A minibinder against a bacterial phosphoglycerate mutase family protein

The starting design is an 89-residue minibinder that lays a four-stranded sheet against its target, a phosphoglycerate mutase family protein from bacteria. All structures and binding effects described here are computed, and none is measured in a laboratory.

Target sequence: MAERDLPLLLVRHAVAEDSHALGDEARALTPQGRAAFRQHAKKLTRLTPLMGIITSPLVRAVQTAELLADALGLSHVEVHPALVPMKGAARNVLKLARDVGPGWALVGHNPSLERAAALALGHALPDKLRKGCAVALRPEGRVFSLQWMAAPGRSLRRP

Starting binder sequence: MSITYSSVLAVFMEEADENGYLVLALLGRQPDGRFVVVRWRFKANEEEDTYSWTEEIVFSTKDEEEARKVFERLREEAKKEIAEIRKKQ

A model of the two together, with the target as the first chain:
């Protein structure tokens, strides 16, 4: 299968605790969120192979990325500052998506991921980008098209 | 790609001022087996509706404990610096 046939995935971090003593950046996945996403990651590997994963440095995103890496058999992930959840993140995420291209998963946060998907598609997603949800984007020149959305515990959504 | 790692061991993030953030991360860097402490300084770019950053690898070693001690020291220094900035506002 040619690399060009693979999608680019945007993945929202899985369910995390509401607060953490060491601050927001240290909020970790709940045991339930981890378990649900571990099963979801197995499903994602059956939908598409991936060559790599890039994540936000925040703990909840890193843990989500590591669960996906485990399911894929990848020994490492990458961290990138474009995935930090601050104002302006949506355009930075889109630029990163274009730079890395198909076969990669970008693990990050809302609202930046939803906004980045909308910019990439030229229209809103057909459903909410729930925690742990993956959006599969196919590059088509300067824009992308939606291949599917897959959320933990929910049916696969195709356009 | 800026930084490859096999694990994120610790992270600290705090608003430095109204337009920027400071992030410190302790990363396990594979395949070379090193641990690094990275500092990112973010700044909003309102005109482009984006943000920019600087990136500095402040420390690198094969000794995880050594890297963790450096991370903790820099985190405490950053907290003090940010607290002083806020008092002057």
């Amino acid at each position: 299968m040619a690399e060009r046939d693979l999608p680019l995935l945007l993945v929202r971090h899985a369910v995390a605790e509401d607060s953490h003593a060491l601050g927001d950046e240290a909020r970790a996945l709940t045991p339930q969120g981890r378990a649900a996403f571990r099963q979801h990651a197995k499903k994602l590997t059956r939908l598409t192979p991936l060559m790599g994963i890039i994540t936000s440095p925040l703990v909840r995103a890193v843990q989500t990325a590591e669960l996906l890496a485990d399911a894929l058999g990848l020994s490492h992930v990458e961290v990138h500052p474009a995935l930090v959840p601050m104002k302006g993140a949506a355009r930075n995420v889109l630029k990163l998506a274009r730079d890395v291209g198909p076969g990669w998963a970008l693990v990050g946060h809302n609202p930046s991921l939803e906004r980045a998907a909308a910019l990439a598609l030229g229209h809103a997603l057909p459903d909410k980008l729930r925690k742990g949800c993956a959006v599969a984007l196919r590059p088509e020149g300067r824009v992308f098209s939606l291949q599917w959305m897959a959320a933990p515990g929910r049916s696969l959504r195709r356009p | 790609m800026s930084i490859t790692y096999s694990s994120v061991l610790a992270v600290f993030m705090e608003e430095a001022d109204e337009n920027g953030y400071l992030v410190l991360a302790l990363l396990g860097r594979q395949p070379d087996g090193r641990f690094v402490v990275v500092r990112w300084r973010f700044k909003a770019n309102e005109e482009e509706d984006t943000y920019s950053w600087t990136e500095e690898i402040v420390f690198s070693t094969k000794d995880e404990e050594e890297a963790r001690k450096v991370f903790e020291r820099l985190r405490e220094e950053a907290k003090k610096e940010i607290a002083e900035i806020r008092k002057k506002q």

The binder's first strand pairs with a target strand, through backbone hydrogen bonds from binder I3 to target V79 and from binder Y5 to target V77. Further along, the backbone of binder M13 bonds to target E25. Binder W40, F42 and W53 gather around target P81, while binder Y51 lies along the target's loop and helix from M86 to N92. Each round mutates the best design so far, called the parent.

Round 1 changes E to K at position 15 and Y to W at position 51, and predicted affinity increases. Binder residue 15 makes no lasting contact in either form. In the fourth strand, the tyrosine hydrogen-bonds to the backbone of target P81, A82 and V84. The tryptophan bonds to the backbone of target K87 instead, keeping contact with M86, A89 and N92. The indole may suit this loop better, although the two mutations are not tested apart. Both carry forward.

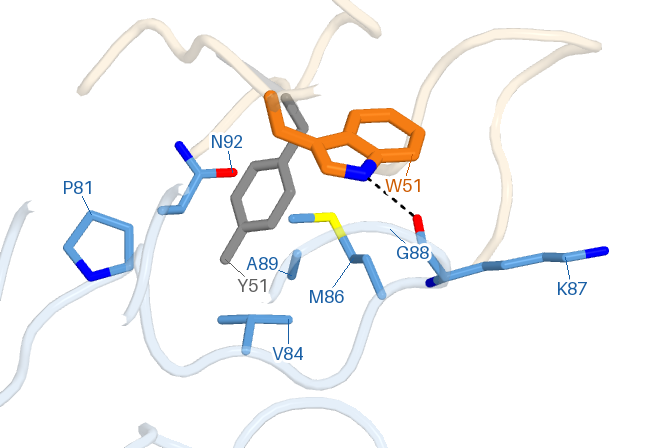
Y to W at position 51 near target M86, K87 and N92, with the old side chain gray, the new one orange and target residues blue. Each close-up shows one of several predicted models, with close polar atoms joined by dashes; some don't hold up in repeat predictions, and the text doesn't count them.

Round 2 pairs M to D at position 13 with E to F at position 55, and predicted binding is far weaker. In the parent, binder M13 rests against target E25 and V84, while binder E55 only grazes target P81. The mutant cannot be placed reliably. A plausible cause is that aspartate removes nonpolar packing and brings a negative charge beside target E25, but the phenylalanine may contribute.

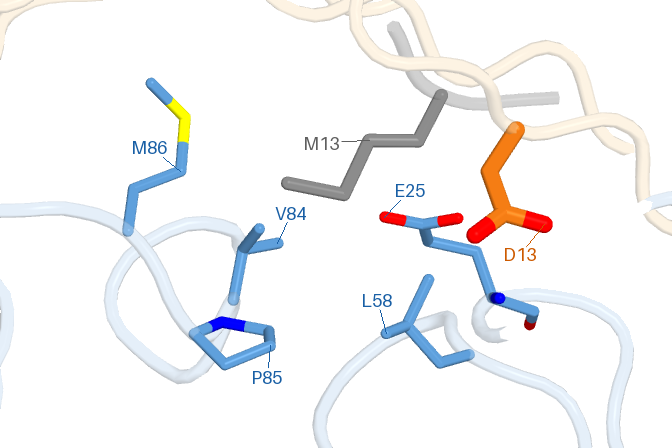
M to D at position 13, with target E25, L58, V84 and M86.

In round 3, E to K at position 48 and D to E at position 49 leave predicted affinity about the same. Binder residue 48, in a loop, skims target R91 with either charge. The salt bridge from binder D49 to target R91 gives way to faint contact with G88 and R91, which suggests that this ion pair is worth little. The parent stays.

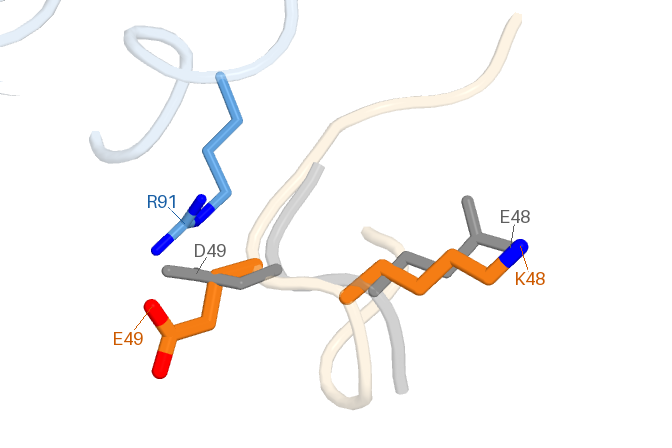
D to E at position 49 and E to K at position 48, with target R91.

Round 4 combines S to Q at position 6 with E to K at position 48, and the variant roughly matches the parent in silico. Neither serine nor glutamine holds a target contact, and the lysine again only brushes target R91. Neither mutation is kept.

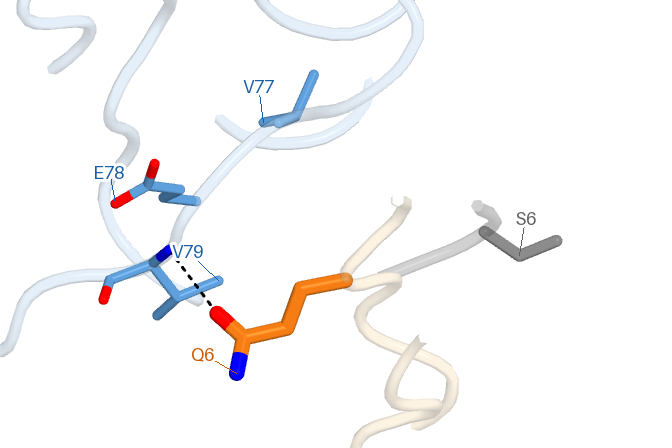
S to Q at position 6, with the old binder laid onto the new pose beside target V77, E78 and V79.

Round 5 changes F to E at position 42, and predicted affinity decreases sharply. From the third strand, the phenylalanine lies against target P81, V84 and M86; with glutamate, no dependable pose emerges. These nonpolar side chains offer a carboxylate nothing in exchange for the water it would shed, which probably explains the loss.

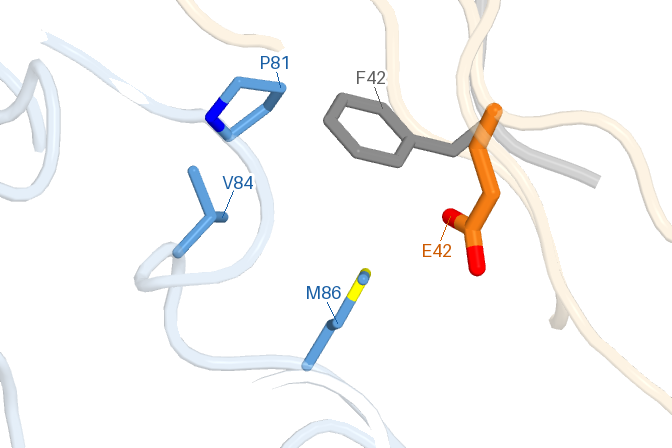
F to E at position 42, with target P81, V84 and M86.

With F to Y at position 12 and W to P at position 51, the round 6 variant underperforms in silico. Either ring at position 12 hardly reaches target E25. The proline touches target G88 but gives up the tryptophan's packing on M86 and A89 and its hydrogen bonds to K87 and N92. Proline has no backbone NH and fits poorly in strands, so it is the likelier cause. A new contact between binder T4 and target E78 does not compensate.

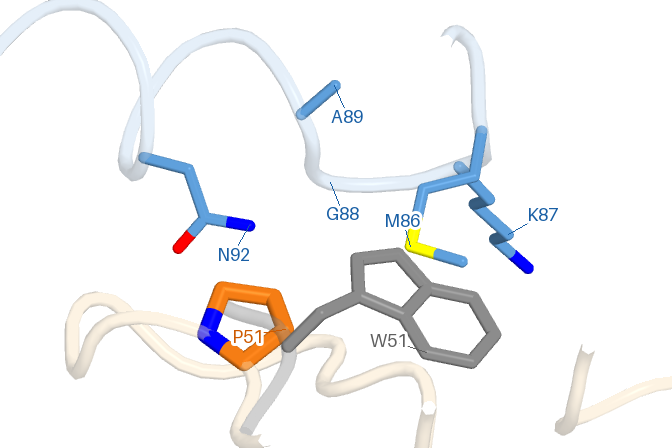
W to P at position 51, with target M86, K87, G88, A89 and N92.

Round 7 changes Y to I at position 5, and predicted binding is stronger. In this parent, the tyrosine no longer pairs with target V77 and only grazes target E66, as does the isoleucine. The gain appears next door, where the backbones of binder S6 and S7 form hydrogen bonds to target E66. A smaller, strand-favoring side chain may let this segment settle closer. The variant becomes the parent.

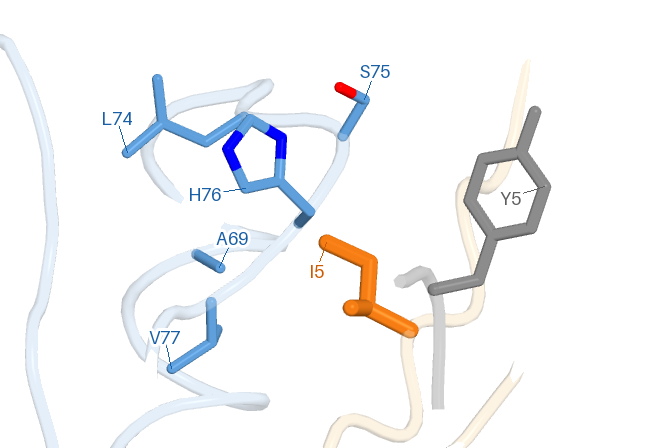
Y to I at position 5, with target A69, L74, S75, H76 and V77.

Round 8 changes F to W at position 42 and underperforms by a wide margin in silico. Tryptophan touches the same target residues, P81, V84 and M86. Binder M13 gains contact with target M86, and binder S6 loses its bond to target E66. These small differences do not explain so large a drop, though the bigger ring may fit the site poorly.

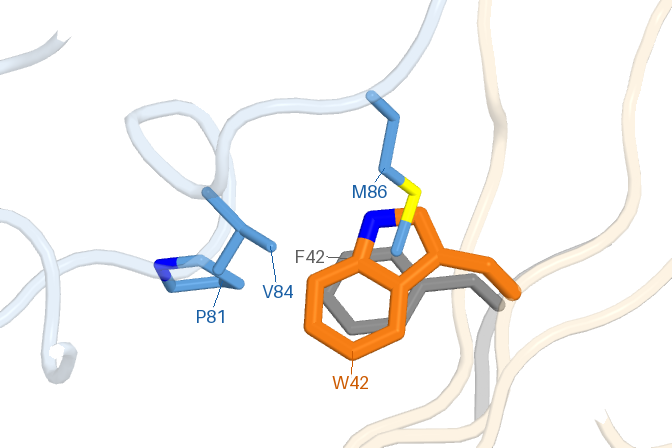
F to W at position 42, with target P81, V84 and M86.

Round 9 tries F to E at position 42 on the current parent, and predicted binding is again far weaker. Without the ring against target P81, V84 and M86, the binder's placement becomes uncertain. The improvement at position 5 evidently cannot offset a charge facing this patch.

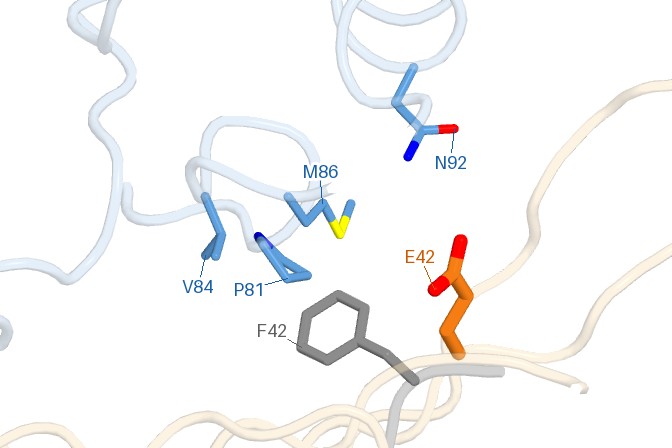
F to E at position 42, with target P81, V84, M86 and N92.

Round 10 brings S to T at position 6 and D to A at position 49, and predicted affinity decreases steeply. Binder residues 6 and 7 lose their backbone bonds to target E66, and residue 49 trades slight contact with target G88 and R91 for slight contact with K95. Binder M13 also loses its bond to target E25, and binder W51 its packing on target A89. The interface seems to loosen broadly, and neither mutation can be singled out.

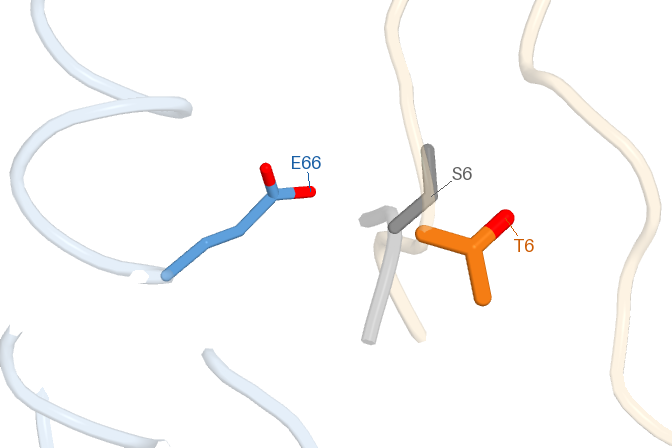
S to T at position 6, with target E66.

In round 11, I to V at position 3 and E to H at position 55 leave predicted binding essentially unchanged. Valine settles against target D70, which isoleucine only skims, and histidine loses the glutamate's marginal contact with target P81. Binder S6 lets go of target E66, and binder V8 of target P57, so neither contact appears essential. The parent is retained.

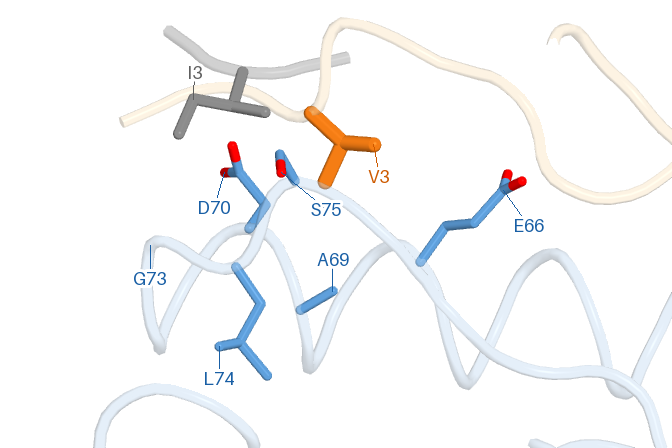
I to V at position 3, with target E66, D70, L74 and S75.

Round 12 changes E to Y at position 55, and predicted binding is weaker. The glutamate lies at the fringe of target P81, while the tyrosine finds no steady partner. Target E66 gains contact with binder T4 and loses its bond to binder S6. The ring adds no packing, but the contacts give no clear reason for the decline.

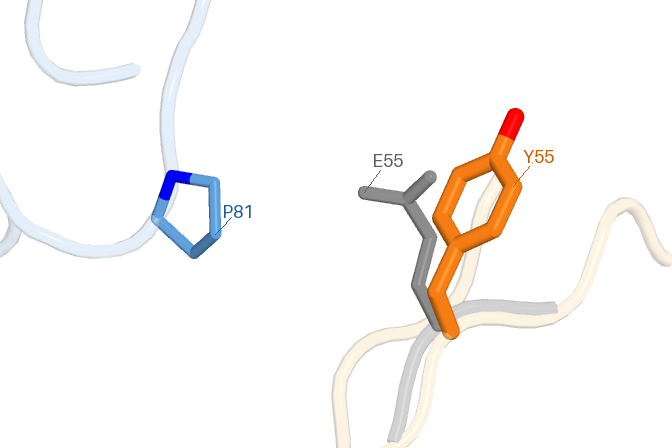
E to Y at position 55, with target P81.

Round 13, V to L at position 11, underperforms in silico. Leucine keeps the valine's contacts with target E25 and P57 and adds L58, while binder S7 loses its backbone bond to target E66. The longer side chain may nudge the first strand out of place, costing more than the extra contact returns.

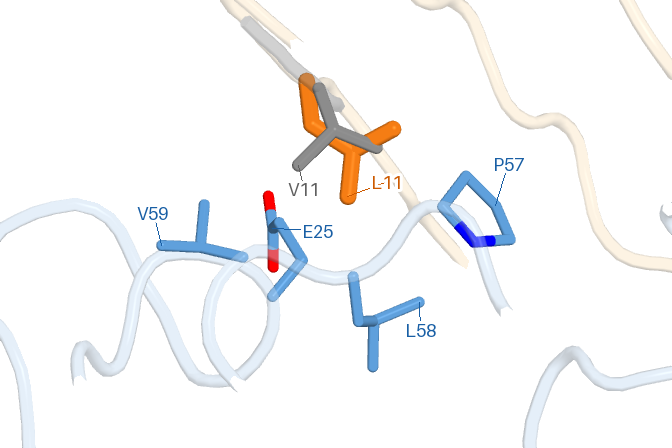
V to L at position 11, with target E25, P57, L58 and V59.

Round 14 changes D to N at position 49, and predicted affinity holds about level. Both side chains only graze target G88 and R91, so the charge seems dispensable. Elsewhere, binder T4 and I5 gain hydrogen bonds to the backbone of target L74 and S75, respectively, as binder S6 loses its bond to target E66. The mutation is not kept.

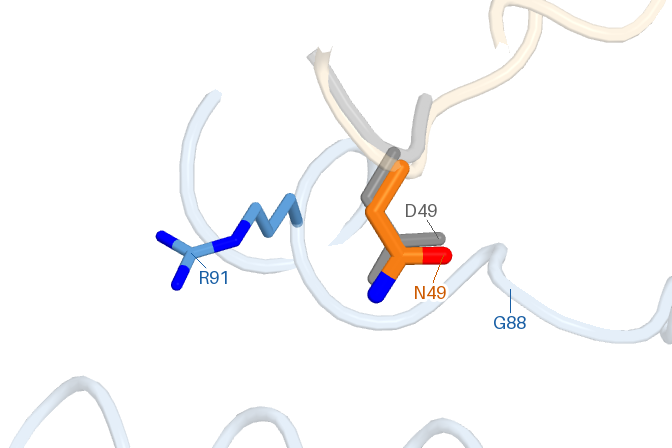
D to N at position 49, with target G88 and R91.

Round 15 changes F to V at position 42, and predicted affinity decreases greatly. Valine reaches target M86 but not P81 or V84, and the binder shifts. Binder S6, M13 and W51 lose their hydrogen bonds to target E66, E25 and K87, respectively, and a new salt bridge from binder D49 to target R91 does not make up for it. Nonpolar character alone is apparently insufficient: valine seems too small for the site, as tryptophan seems too large.

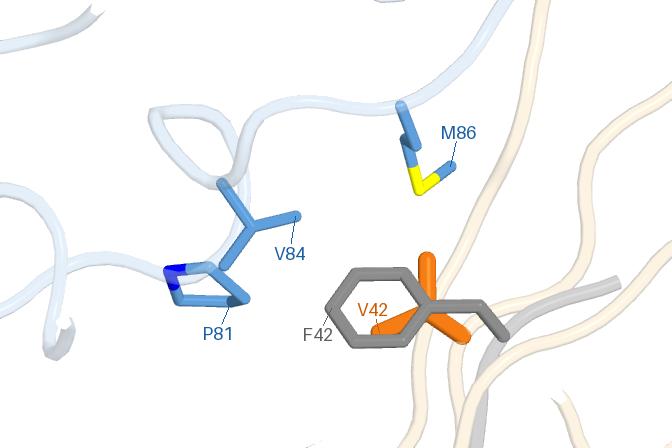
F to V at position 42, with target P81, V84 and M86.

Round 16 joins I to Q at position 5 with S to D at position 7, and predicted binding is weaker. Binder residue 5 moves from light contact with target E66 to light contact with H76. Binder residues 6 and 7 lose their bonds to target E66, and binder V8 leaves target P57. Repulsion between the aspartate and target E66 is plausible, though losing the isoleucine may also matter.

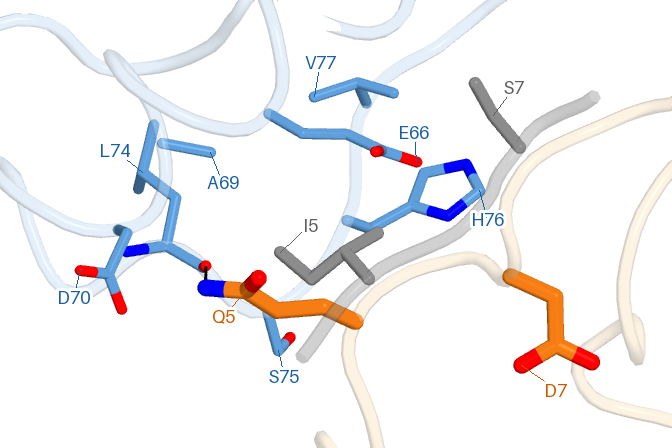
I to Q at position 5 and S to D at position 7, with target E66, S75, H76 and V77.

Round 17 changes W to E at position 51, and the variant underperforms in silico. Glutamate keeps contact with target M86 and the backbone bond to N92, but loses A89 and bonds to the backbone of G88 in place of K87. Binder S2 gains contacts with target E78 and H80, while binder residues 6 to 8 lose theirs with target E66 and P57. The broad indole probably covers this loop better than a flexible, charged side chain.

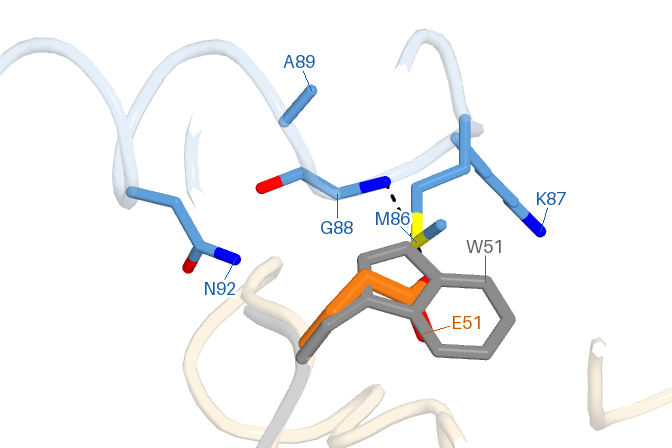
W to E at position 51, with target M86, K87, G88, A89 and N92.

Round 18 changes I to A at position 3 and F to L at position 71, and the variant outperforms the parent in silico. The isoleucine only brushes target D70, L74 and S75, whereas in a shifted pose the alanine pairs its backbone with target V79. Binder I5 pairs with target V77 and binder T4 rests on target H76, restoring the starting strand pairing, while binder S6 and S7 release target E66. Position 71, in the binder's helix, has no steady target contact before or after. The small alanine may ease the pairing, but an indirect effect of the leucine remains possible. Both are kept.

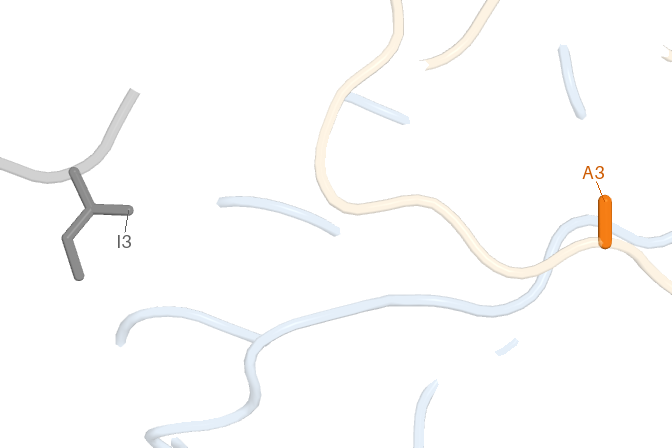
I to A at position 3, with the old binder laid onto the new pose.

This variant is the best overall. It carries A3, I5, K15, W51 and L71, its interface is modelled with confidence, and its predicted binding is far stronger than that of the starting design.

Final binder sequence: MSATISSVLAVFMEKADENGYLVLALLGRQPDGRFVVVRWRFKANEEEDTWSWTEEIVFSTKDEEEARKVLERLREEAKKEIAEIRKKQ

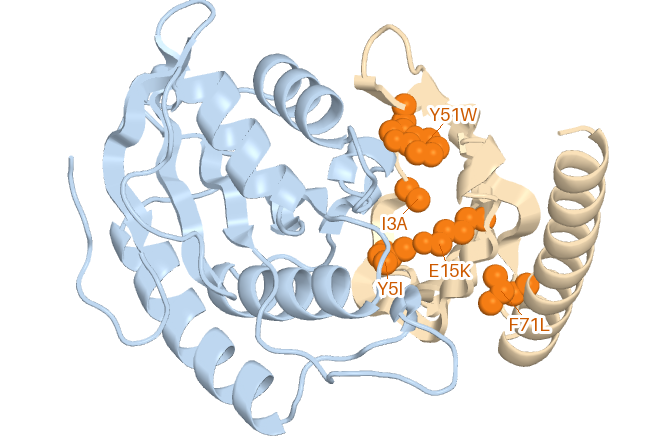
The final complex, with the target pale blue, the binder pale orange and side chains that differ from the start as orange spheres.

The predictions favor a binder that covers the target's nonpolar surface at P57, V79, P81, V84 and M86 with closely fitted side chains. Phenylalanine at binder position 42 is the clearest preference, since larger, smaller and charged replacements all lower predicted affinity greatly. Binder L22, L24, L26, W40 and W53 complete this face, though none is tested by mutation. Tryptophan is favored at position 51, valine over leucine at 11 and, less certainly, methionine at 13.

At the sheet's edge, the predictions favor backbone pairing with target V77 and V79, with isoleucine at binder position 5 and perhaps a small residue at 3. Charge at positions 48 and 49 seems to matter little. The predictions argue against glutamate at 42 or 51 and tyrosine at 55. On the evidence of paired mutations only, they also discourage proline at 51, aspartate at 7 or 13 near the target's glutamates, and threonine at 6 together with alanine at 49.